# Review of a minibinder against a short-chain dehydrogenase

The target is a short-chain dehydrogenase, possibly a single domain of the full protein.

Target sequence: MNLLGKTIVITGTARGLGFAAASKLKRLGATVIGLDILAPQDSGLLDAFYQVDLCDRHAVANVISAISTDFGDIDILVNNAGTLTLERGETGVTDEVTRAVDVNLFAPWQLTSGFLPGLLRKRGKVVNVSSLFALVNAPYVAAYAASKRALSAYSDVLRMQYRGKLDVVTVYPGFIDTAIHLPAQRVGLSVKRLVTFKWGDKTLLSLEEKLDAAANGLVRACQKNGLRNRGLTFMGTLAMYTARSVPSVVDAFIAMRLRTLTRGGHLVLNPELIE

The site is largely hydrophobic. It combines a strand segment bearing Phe197, Trp199, Lys202, Leu204 and Leu205 with a mostly helical stretch from Phe234 to Arg263. The binder has 65 residues and meets the site with two helices.

Starting design: SREFYRRVLKFYRKVLKTRRELIKDYEEAGGNGNDKADEEFADLFAELTMILVATGAVLRRLANE

Computed backbone of the complex, before any changes:
């Protein structure tokens, strides 16, 4: 798909991957409309911006209506907004859990449903940003992992229902060093350290994905038709293949990383800091 | 597909090289007299080996495509 003159709605555009991708889409000649709860880093970058809490279904409905009125039918919806929460098993369904599911699953669902008639008229595209945690496991991220897995399942059903009328792409980011990881860091669960292999001060290997490369991958997901599931980068795509080919090896690897980093004092997870 | 296979193979070779570098760095540090260093070496070696096993499985899958 040539993006020149296309109208793109993207969520989570105030910072991180969404901001970087929105910037690139704008440079390719698209009309870019951003949604975020936070004010954007550069208010003049996008063609329109709507400050909205994606947990507020009423406000989201109003934004869908406003966009439809002001821009007509859209060509591409990018559901990029996401939030990470941590939970102990005994805590139950808190407001934070509910909010994570709303942001990661129900907001993409509501936005997709609201834009769907126009997307179908345009033979458009939905790009759903899932996560590697939809494919691999880690402790304490149950709401995040569950909601991102559910988003992937929703995407698969949507793709089947509208085959030939709508292009539905699910993307699986790996670890990108952004603010989404701050809640995990506060309780001592450093995802950055999990993917970084050190001997003394020497970094031997890093599985970290660069923000710019992931943003290019998200732009490619907007451009290419007929994609189903993919990583944003080489590392994310490799991780997706490993999780599908040898899931028990991947589970064992993650468990070992957590154990060895904790034993070595490189990871100080404090479950008492998790609500 | 052939491009992704070549990139996976390049990454596999990089992890092999990294594991060899770990052995060299461990040997240069004396490789003994510090139980924490020996334990850390064994852990890193095992973890890099698991990456090789997982990446190798992907290479085999792609070769059959």
């Amino acid at each position: 798909m040539n993006l020149l003159g296309k109208t793109i709605v993207i969520t989570g555009t105030a910072r991180g991957l969404g901001f970087a991708a929105a910037s690139k889409l704008k440079r390719l000649g698209a009309t870019v409309i951003g949604l975020d709860i936070l004010a954007p880093q550069d208010s003049g970058l996008l063609d329109a911006f709507y400050q909205v809490d994606l947990c507020d279904r009423h406000a989201v409905a109003n934004v869908i209506s406003a966009i439809s009125t002001d821009f007509g039918d859209i060509d591409i919806l990018v559901n990029n907004a996401g939030t990470l929460t941590l939970e102990r098993g005994e805590t139950g369904v808190t407001d934070e859990v509910t909010r994570a599911v709303d942001v990661n699953l129900f907001a993409p669902w509501q936005l997709t449903s609201g834009f769907l008639p126009g997307l179908l008229r345009k033979r458009g595209k939905v790009v759903n940003v899932s996560s590697l945690f939809a494919l691999v496991n880690a402790p304490y991220v149950a709401a995040y992992a569950a909601s991102k897995r559910a988003l992937s399942a929703y995407s698969d059903v949507l793709r089947m229902q509208y085959r030939g009328k709508l292009d539905v792409v699910t993307v699986y980011p790996g670890f990108i060093d952004t603010a989404i990881h701050l809640p995990a860091q506060r309780v001592g669960l450093s995802v950055k350290r999990l993917v970084t292999f050190k001997w003394g001060d020497k970094t031997l290997l890093s599985l970290e994905e660069k923000l710019d490369a992931a943003a290019n991958g998200l732009v490619r997901a907007c451009q290419k038709n007929g994609l189903r599931n993919r990583g944003l980068t080489f590392m994310g795509t490799l991780a997706m293949y490993t999780a599908r080919s040898v899931p028990s090896v991947v589970d064992a690897f993650i468990a070992m990383r957590l154990r060895t980093l904790t034993r070595g004092g490189h990871l100080v997870l404090n479950p008492e800091l998790i609500e | 597909s052939r491009e992704f296979y070549r990139r996976v193979l390049k990454f596999y070779r990089k992890v092999l090289k990294t594991r060899r570098e770990l052995i060299k760095d461990y040997e240069e540090a004396g490789g003994n007299g510090n139980d924490k260093a020996d334990e850390e070496f064994a852990d890193l070696f095992a973890e890099l080996t698991m990456i090789l096993v997982a990446t190798g499985a992907v290479l085999r899958r792609l070769a059959n495509e």

All structures and binding effects described here come from computation, not experiment.

## 1. F4Q

Binder Phe4, in the first helix, rests against the target's Phe234, Thr237 and Tyr241. With glutamine there, computed binding is essentially unchanged. Gln4 only grazes Thr237 and Tyr241, which suggests the ring is dispensable. The starting design remains the working design.

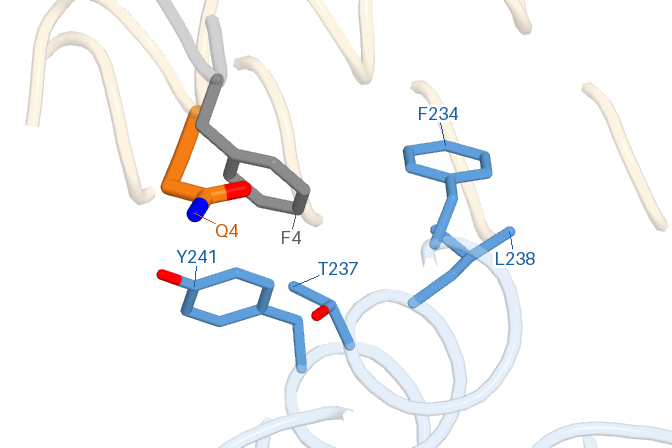
F4Q near target Phe234, Thr237, Leu238 and Tyr241, with the old side chain gray, the new one orange and target residues blue. Dashes in these pictures mark polar contacts in a single prediction; the text follows the consensus of the predictions, so the two can differ.

## 2. A54I

In the binder's second helix, Ala54 touches target Thr242. The isoleucine edit is predicted to be tolerated, without a gain, and is not kept. Ile54 also reaches the target's Val246, Val249, Val250 and Phe253, but binder Phe11 and Ala46 lose their contacts with target methionines, perhaps offsetting the added packing.

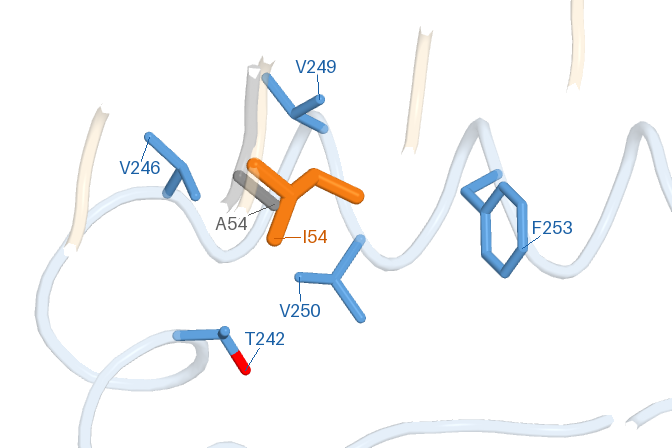
A54I beside target Thr242, Val246, Val249, Val250 and Phe253.

## 3. L44F and E65L

Binder Leu44 lies against target Phe197 and Trp199, while the terminal Glu65 brushes Tyr241. This mutant is expected to be a weaker binder and is dropped. Phe44 trades Phe197 for Lys198, Leu65 has no lasting contact, and binder Glu39 loses its salt bridge to target Arg263. The ring may fit poorly, though neither edit is tested alone.

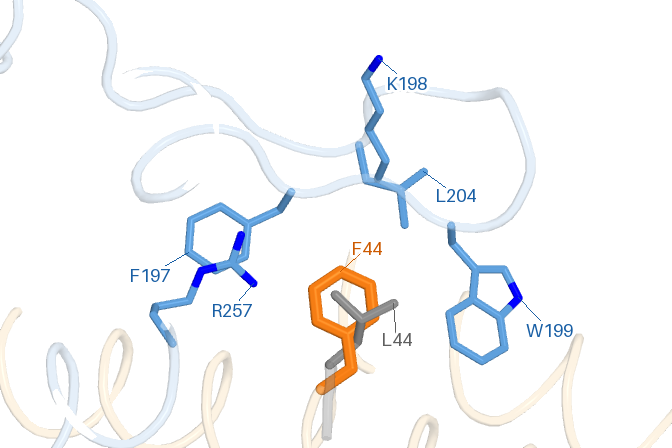
L44F with target Phe197, Lys198, Trp199, Leu204 and Arg257.

## 4. L22H

Leu22, in the binder's first helix, contacts target Trp199 and Leu204. Computed binding goes down sharply with histidine, and the edit is discarded. The mutant cannot be placed reliably on the target, so its contacts are unknown. A polar, rigid ring plausibly suits this greasy spot less well than leucine.

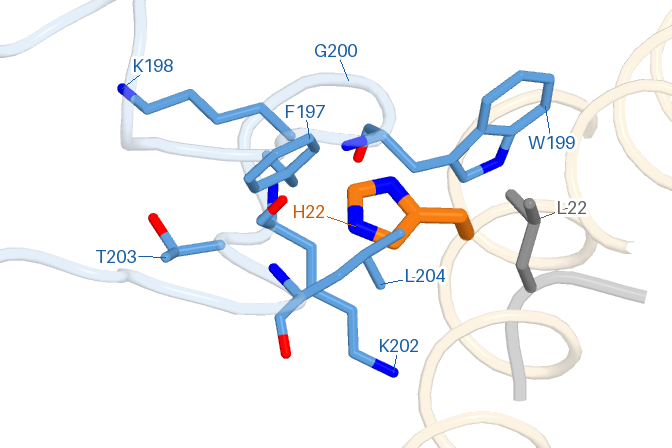
L22H laid onto the earlier design's pose, near target Phe197, Trp199, Lys202 and Leu204.

## 5. T18A

One turn earlier, binder Thr18 touches target Leu204. Alanine is predicted to be advantageous, and this mutant becomes the working design. Ala18 keeps that contact, while binder Lys14 and Val15 now reach target Leu205, and binder Glu21 forms a salt bridge with Lys202. Replacing a polar, β-branched residue with a small, helix-favoring one may let the helix settle against the strand.

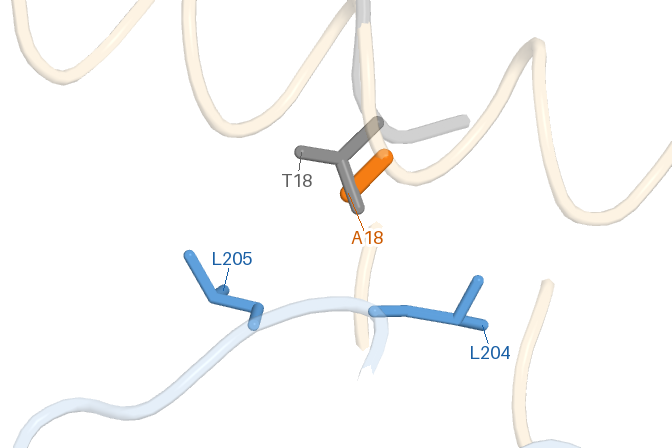
T18A next to target Leu204 and Leu205.

## 6. D43N and A57G

Binder Asp43 contacts target Met256 and Thr260 and forms a salt bridge with Arg263; binder Ala57 touches Val246. Together, the edits are predicted to be damaging, so neither is kept. Neutral Asn43 retains only Thr260, and Gly57 loses Val246. The missing charge, the missing methyl group or glycine's tendency to loosen helices could each contribute.

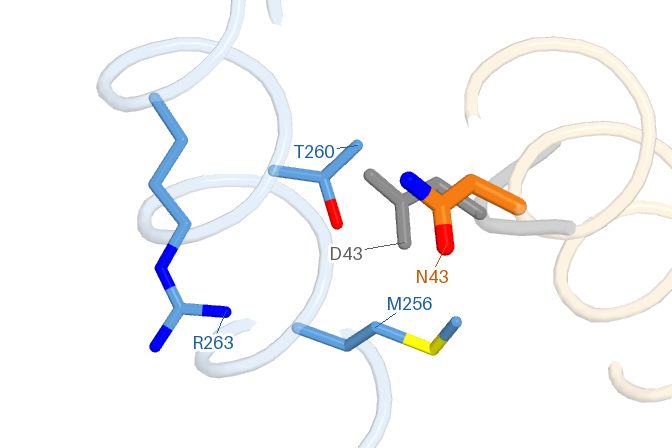
D43N with target Met256, Thr260 and Arg263.

## 7. L22W and R61L

Binder Leu22 sits against target Trp199 and Leu204. Binder Arg61 lies along Tyr241 and the similarly charged Arg244. The mutant is expected to be a far weaker binder and is set aside. No dependable pose emerges. Tryptophan may be too bulky at 22, in keeping with the histidine result, but R61L could also be responsible.

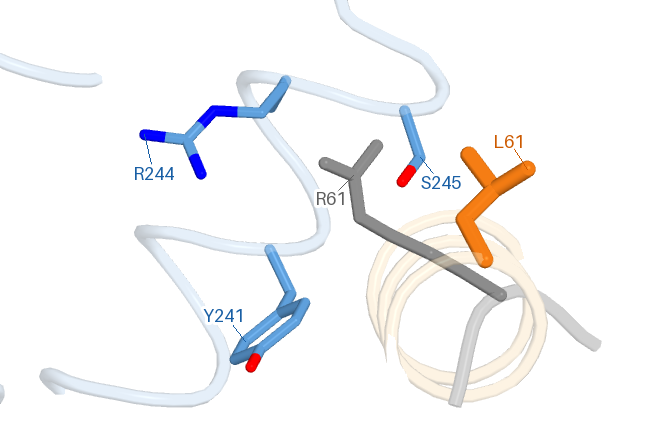
R61L laid onto the earlier design's pose, near target Tyr241, Arg244 and Ser245.

## 8. R7Y

Binder Arg7 leans on target Phe234. Computed binding holds steady with tyrosine, and the working design keeps arginine. Tyr7 touches the same ring, so an aromatic partner apparently offers little over arginine's long side chain.

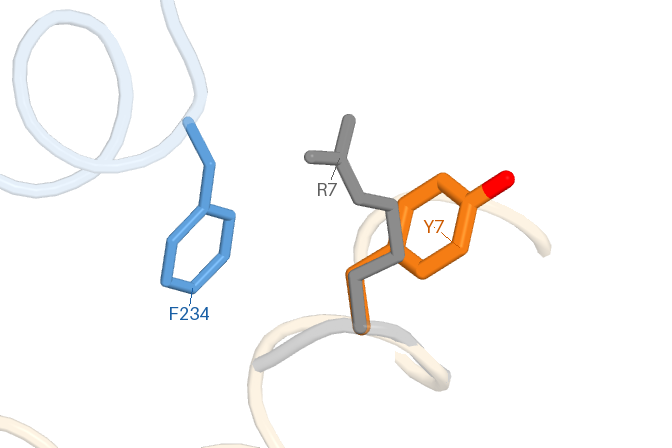
R7Y against target Phe234.

## 9. V53A

Val53, in the binder's second helix, has no persistent target contact. Trimming it is predicted to be neutral, and the edit is not adopted. Ala53 likewise stays clear of the target, so there is probably little packing to lose.

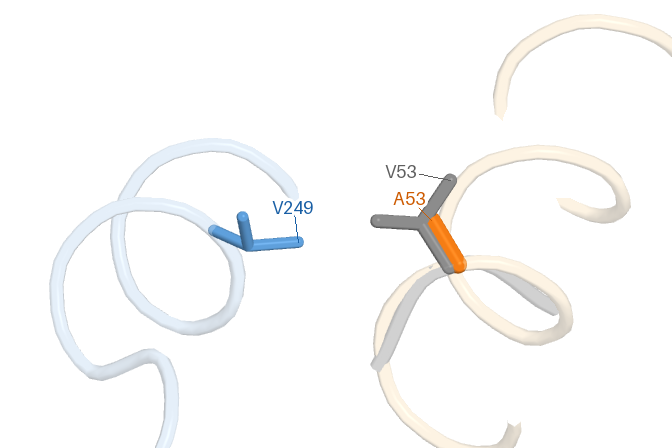
V53A near target Val249.

## 10. V8T and K17R

Binder Val8 contacts target Phe234 and Leu238, whereas binder Lys17 has no regular partner. The pair leaves computed binding about level and is not retained. Thr8 only skims those residues, and Arg17 remains unengaged. Binder Phe4 picks up Leu238, possibly compensating.

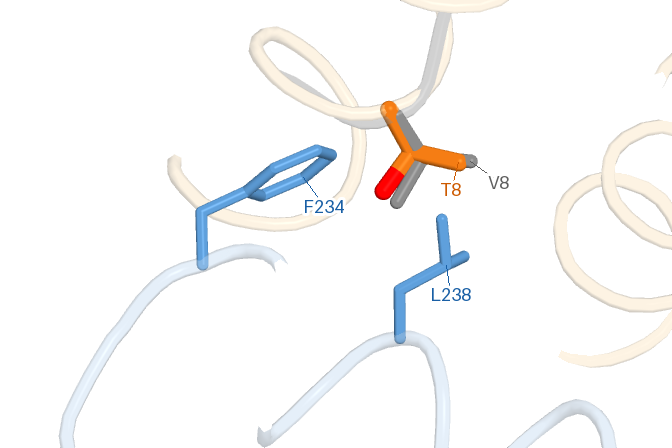
V8T with target Phe234 and Leu238.

## 11. F4I

Binder Phe4 still covers target Phe234, Thr237 and Tyr241. This mutant is expected to bind about as well as the working design, which stands. Ile4 keeps only Tyr241. As with glutamine, the reduced contact seems to matter little, perhaps because this position lies at the interface's edge.

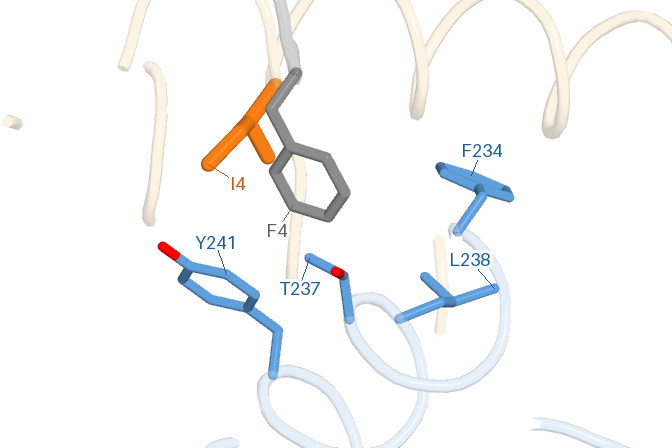
F4I beside target Phe234, Thr237, Leu238 and Tyr241.

## 12. E28A and T55I

Binder Glu28 makes no sustained target contact, and binder Thr55 only grazes Leu238. The edits are predicted to be tolerated but bring no benefit, so they are left out. Neither new residue engages the target, which likely explains why the added hydrophobicity goes unrewarded.

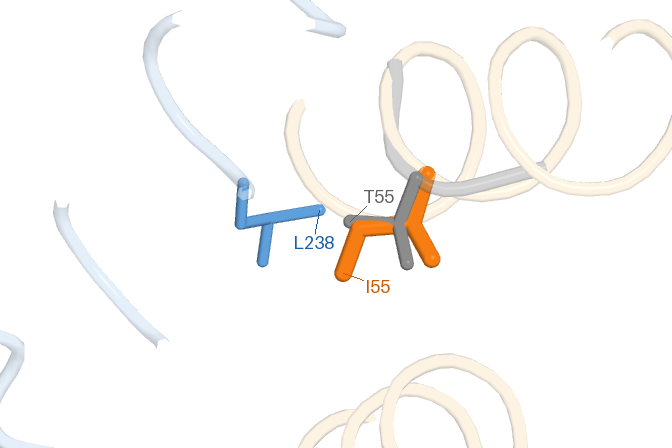
T55I near target Leu238.

## 13. L22H

This edit returns, now with Ala18 in place and binder Leu22 still against target Trp199 and Leu204. It is again predicted to be severely damaging and is dropped. Once more there is no trustworthy pose, suggesting that the gain from T18A cannot make up for losing this leucine.

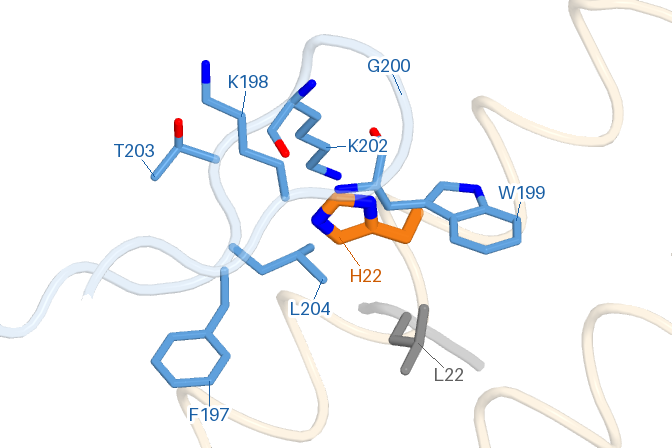
L22H laid onto the earlier design's pose, with target Trp199, Leu204 and neighboring residues.

## 14. A46I

Binder Ala46, in the second helix, touches target Met256. With isoleucine, computed binding scarcely moves, and alanine stays. Ile46 finds no partner beyond Met256, so its extra bulk probably buries little more of the target.

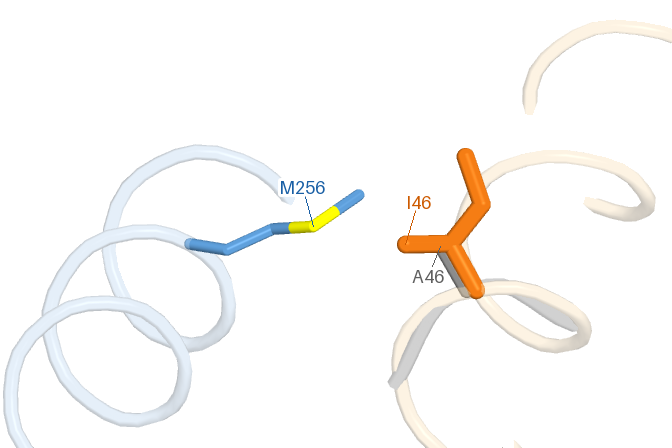
A46I against target Met256.

## 15. L48F and M50L

Binder Leu48 contacts target Phe197, and binder Met50 contacts Phe253 and Met256. Computed binding goes up, and both edits enter the working design. Phe48 spans Phe197, Leu204 and Leu205, while Leu50 keeps Phe253 and exchanges Met256 for Val249 and Ala252. Binder Glu21 and Asp25 also gain packing along the strand, although Ile51 loses Phe197. Fuller coverage of both hydrophobic patches is a likely cause, but the credit cannot be assigned to either edit.

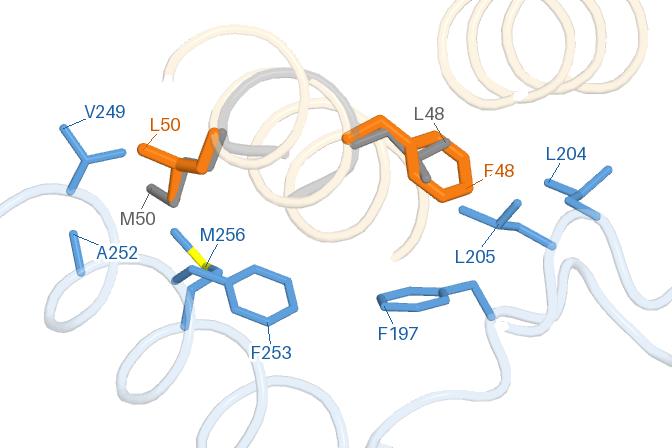
L48F and M50L among target Phe197, Leu204, Leu205, Val249, Ala252, Phe253 and Met256.

## 16. R7Q

Binder Arg7 still rests on target Phe234. Glutamine is predicted to make no appreciable difference and is not carried forward. Gln7 preserves the contact, as tyrosine does, so the positive charge appears unnecessary.

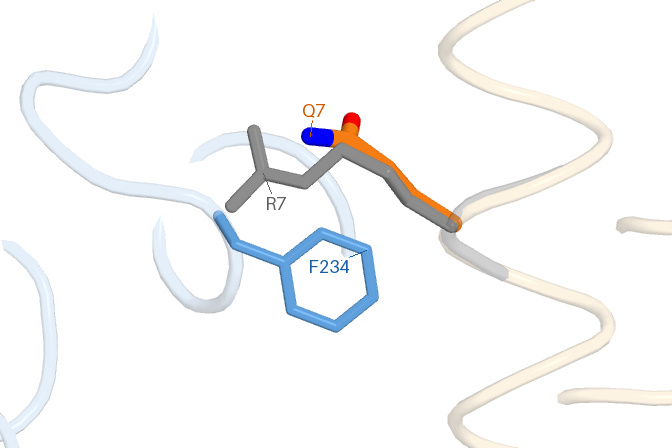
R7Q against target Phe234.

## What the target wants from a binder

The best design carries T18A, L48F and M50L. It has a confidently modelled interface and is expected to be a stronger binder than the starting design.

Final design: SREFYRRVLKFYRKVLKARRELIKDYEEAGGNGNDKADEEFADLFAEFTLILVATGAVLRRLANE

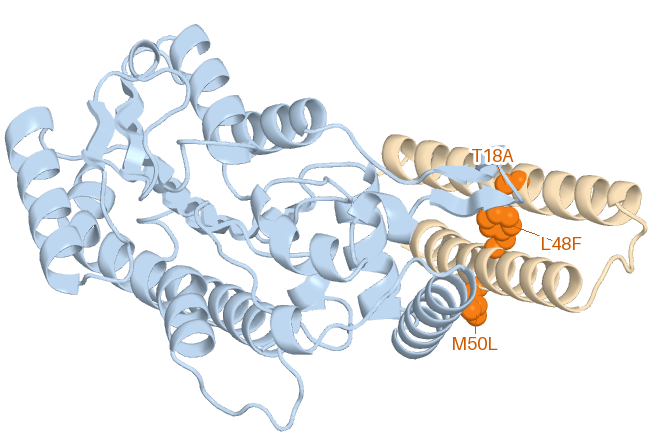
The final complex, with the target pale blue, the binder pale orange and side chains that differ from the start as orange spheres.

The predictions favor close hydrophobic packing along the target's strand. On the binder, that means leucine at 22 against Trp199 and Leu204, and alanine rather than threonine at 18. They also favor Phe48 over the strand together with Leu50 against the target's helical face. Keep Leu44 and the Asp43 and Ala57 pair, remembering that the evidence for them comes from double edits.

In the model, binder Phe11 and Val58 cover the target's Leu238 region. Binder Glu21 and Asp25 pair with target Lys202, Glu47 with Arg257, and Asp43 with Arg259 and Arg263. None of these is tested alone.

Binder positions 4 and 7 accept varied side chains, while extra bulk at 46 or 54 brings no predicted gain. Above all, the predictions argue against histidine at 22, and against tryptophan there combined with leucine at 61.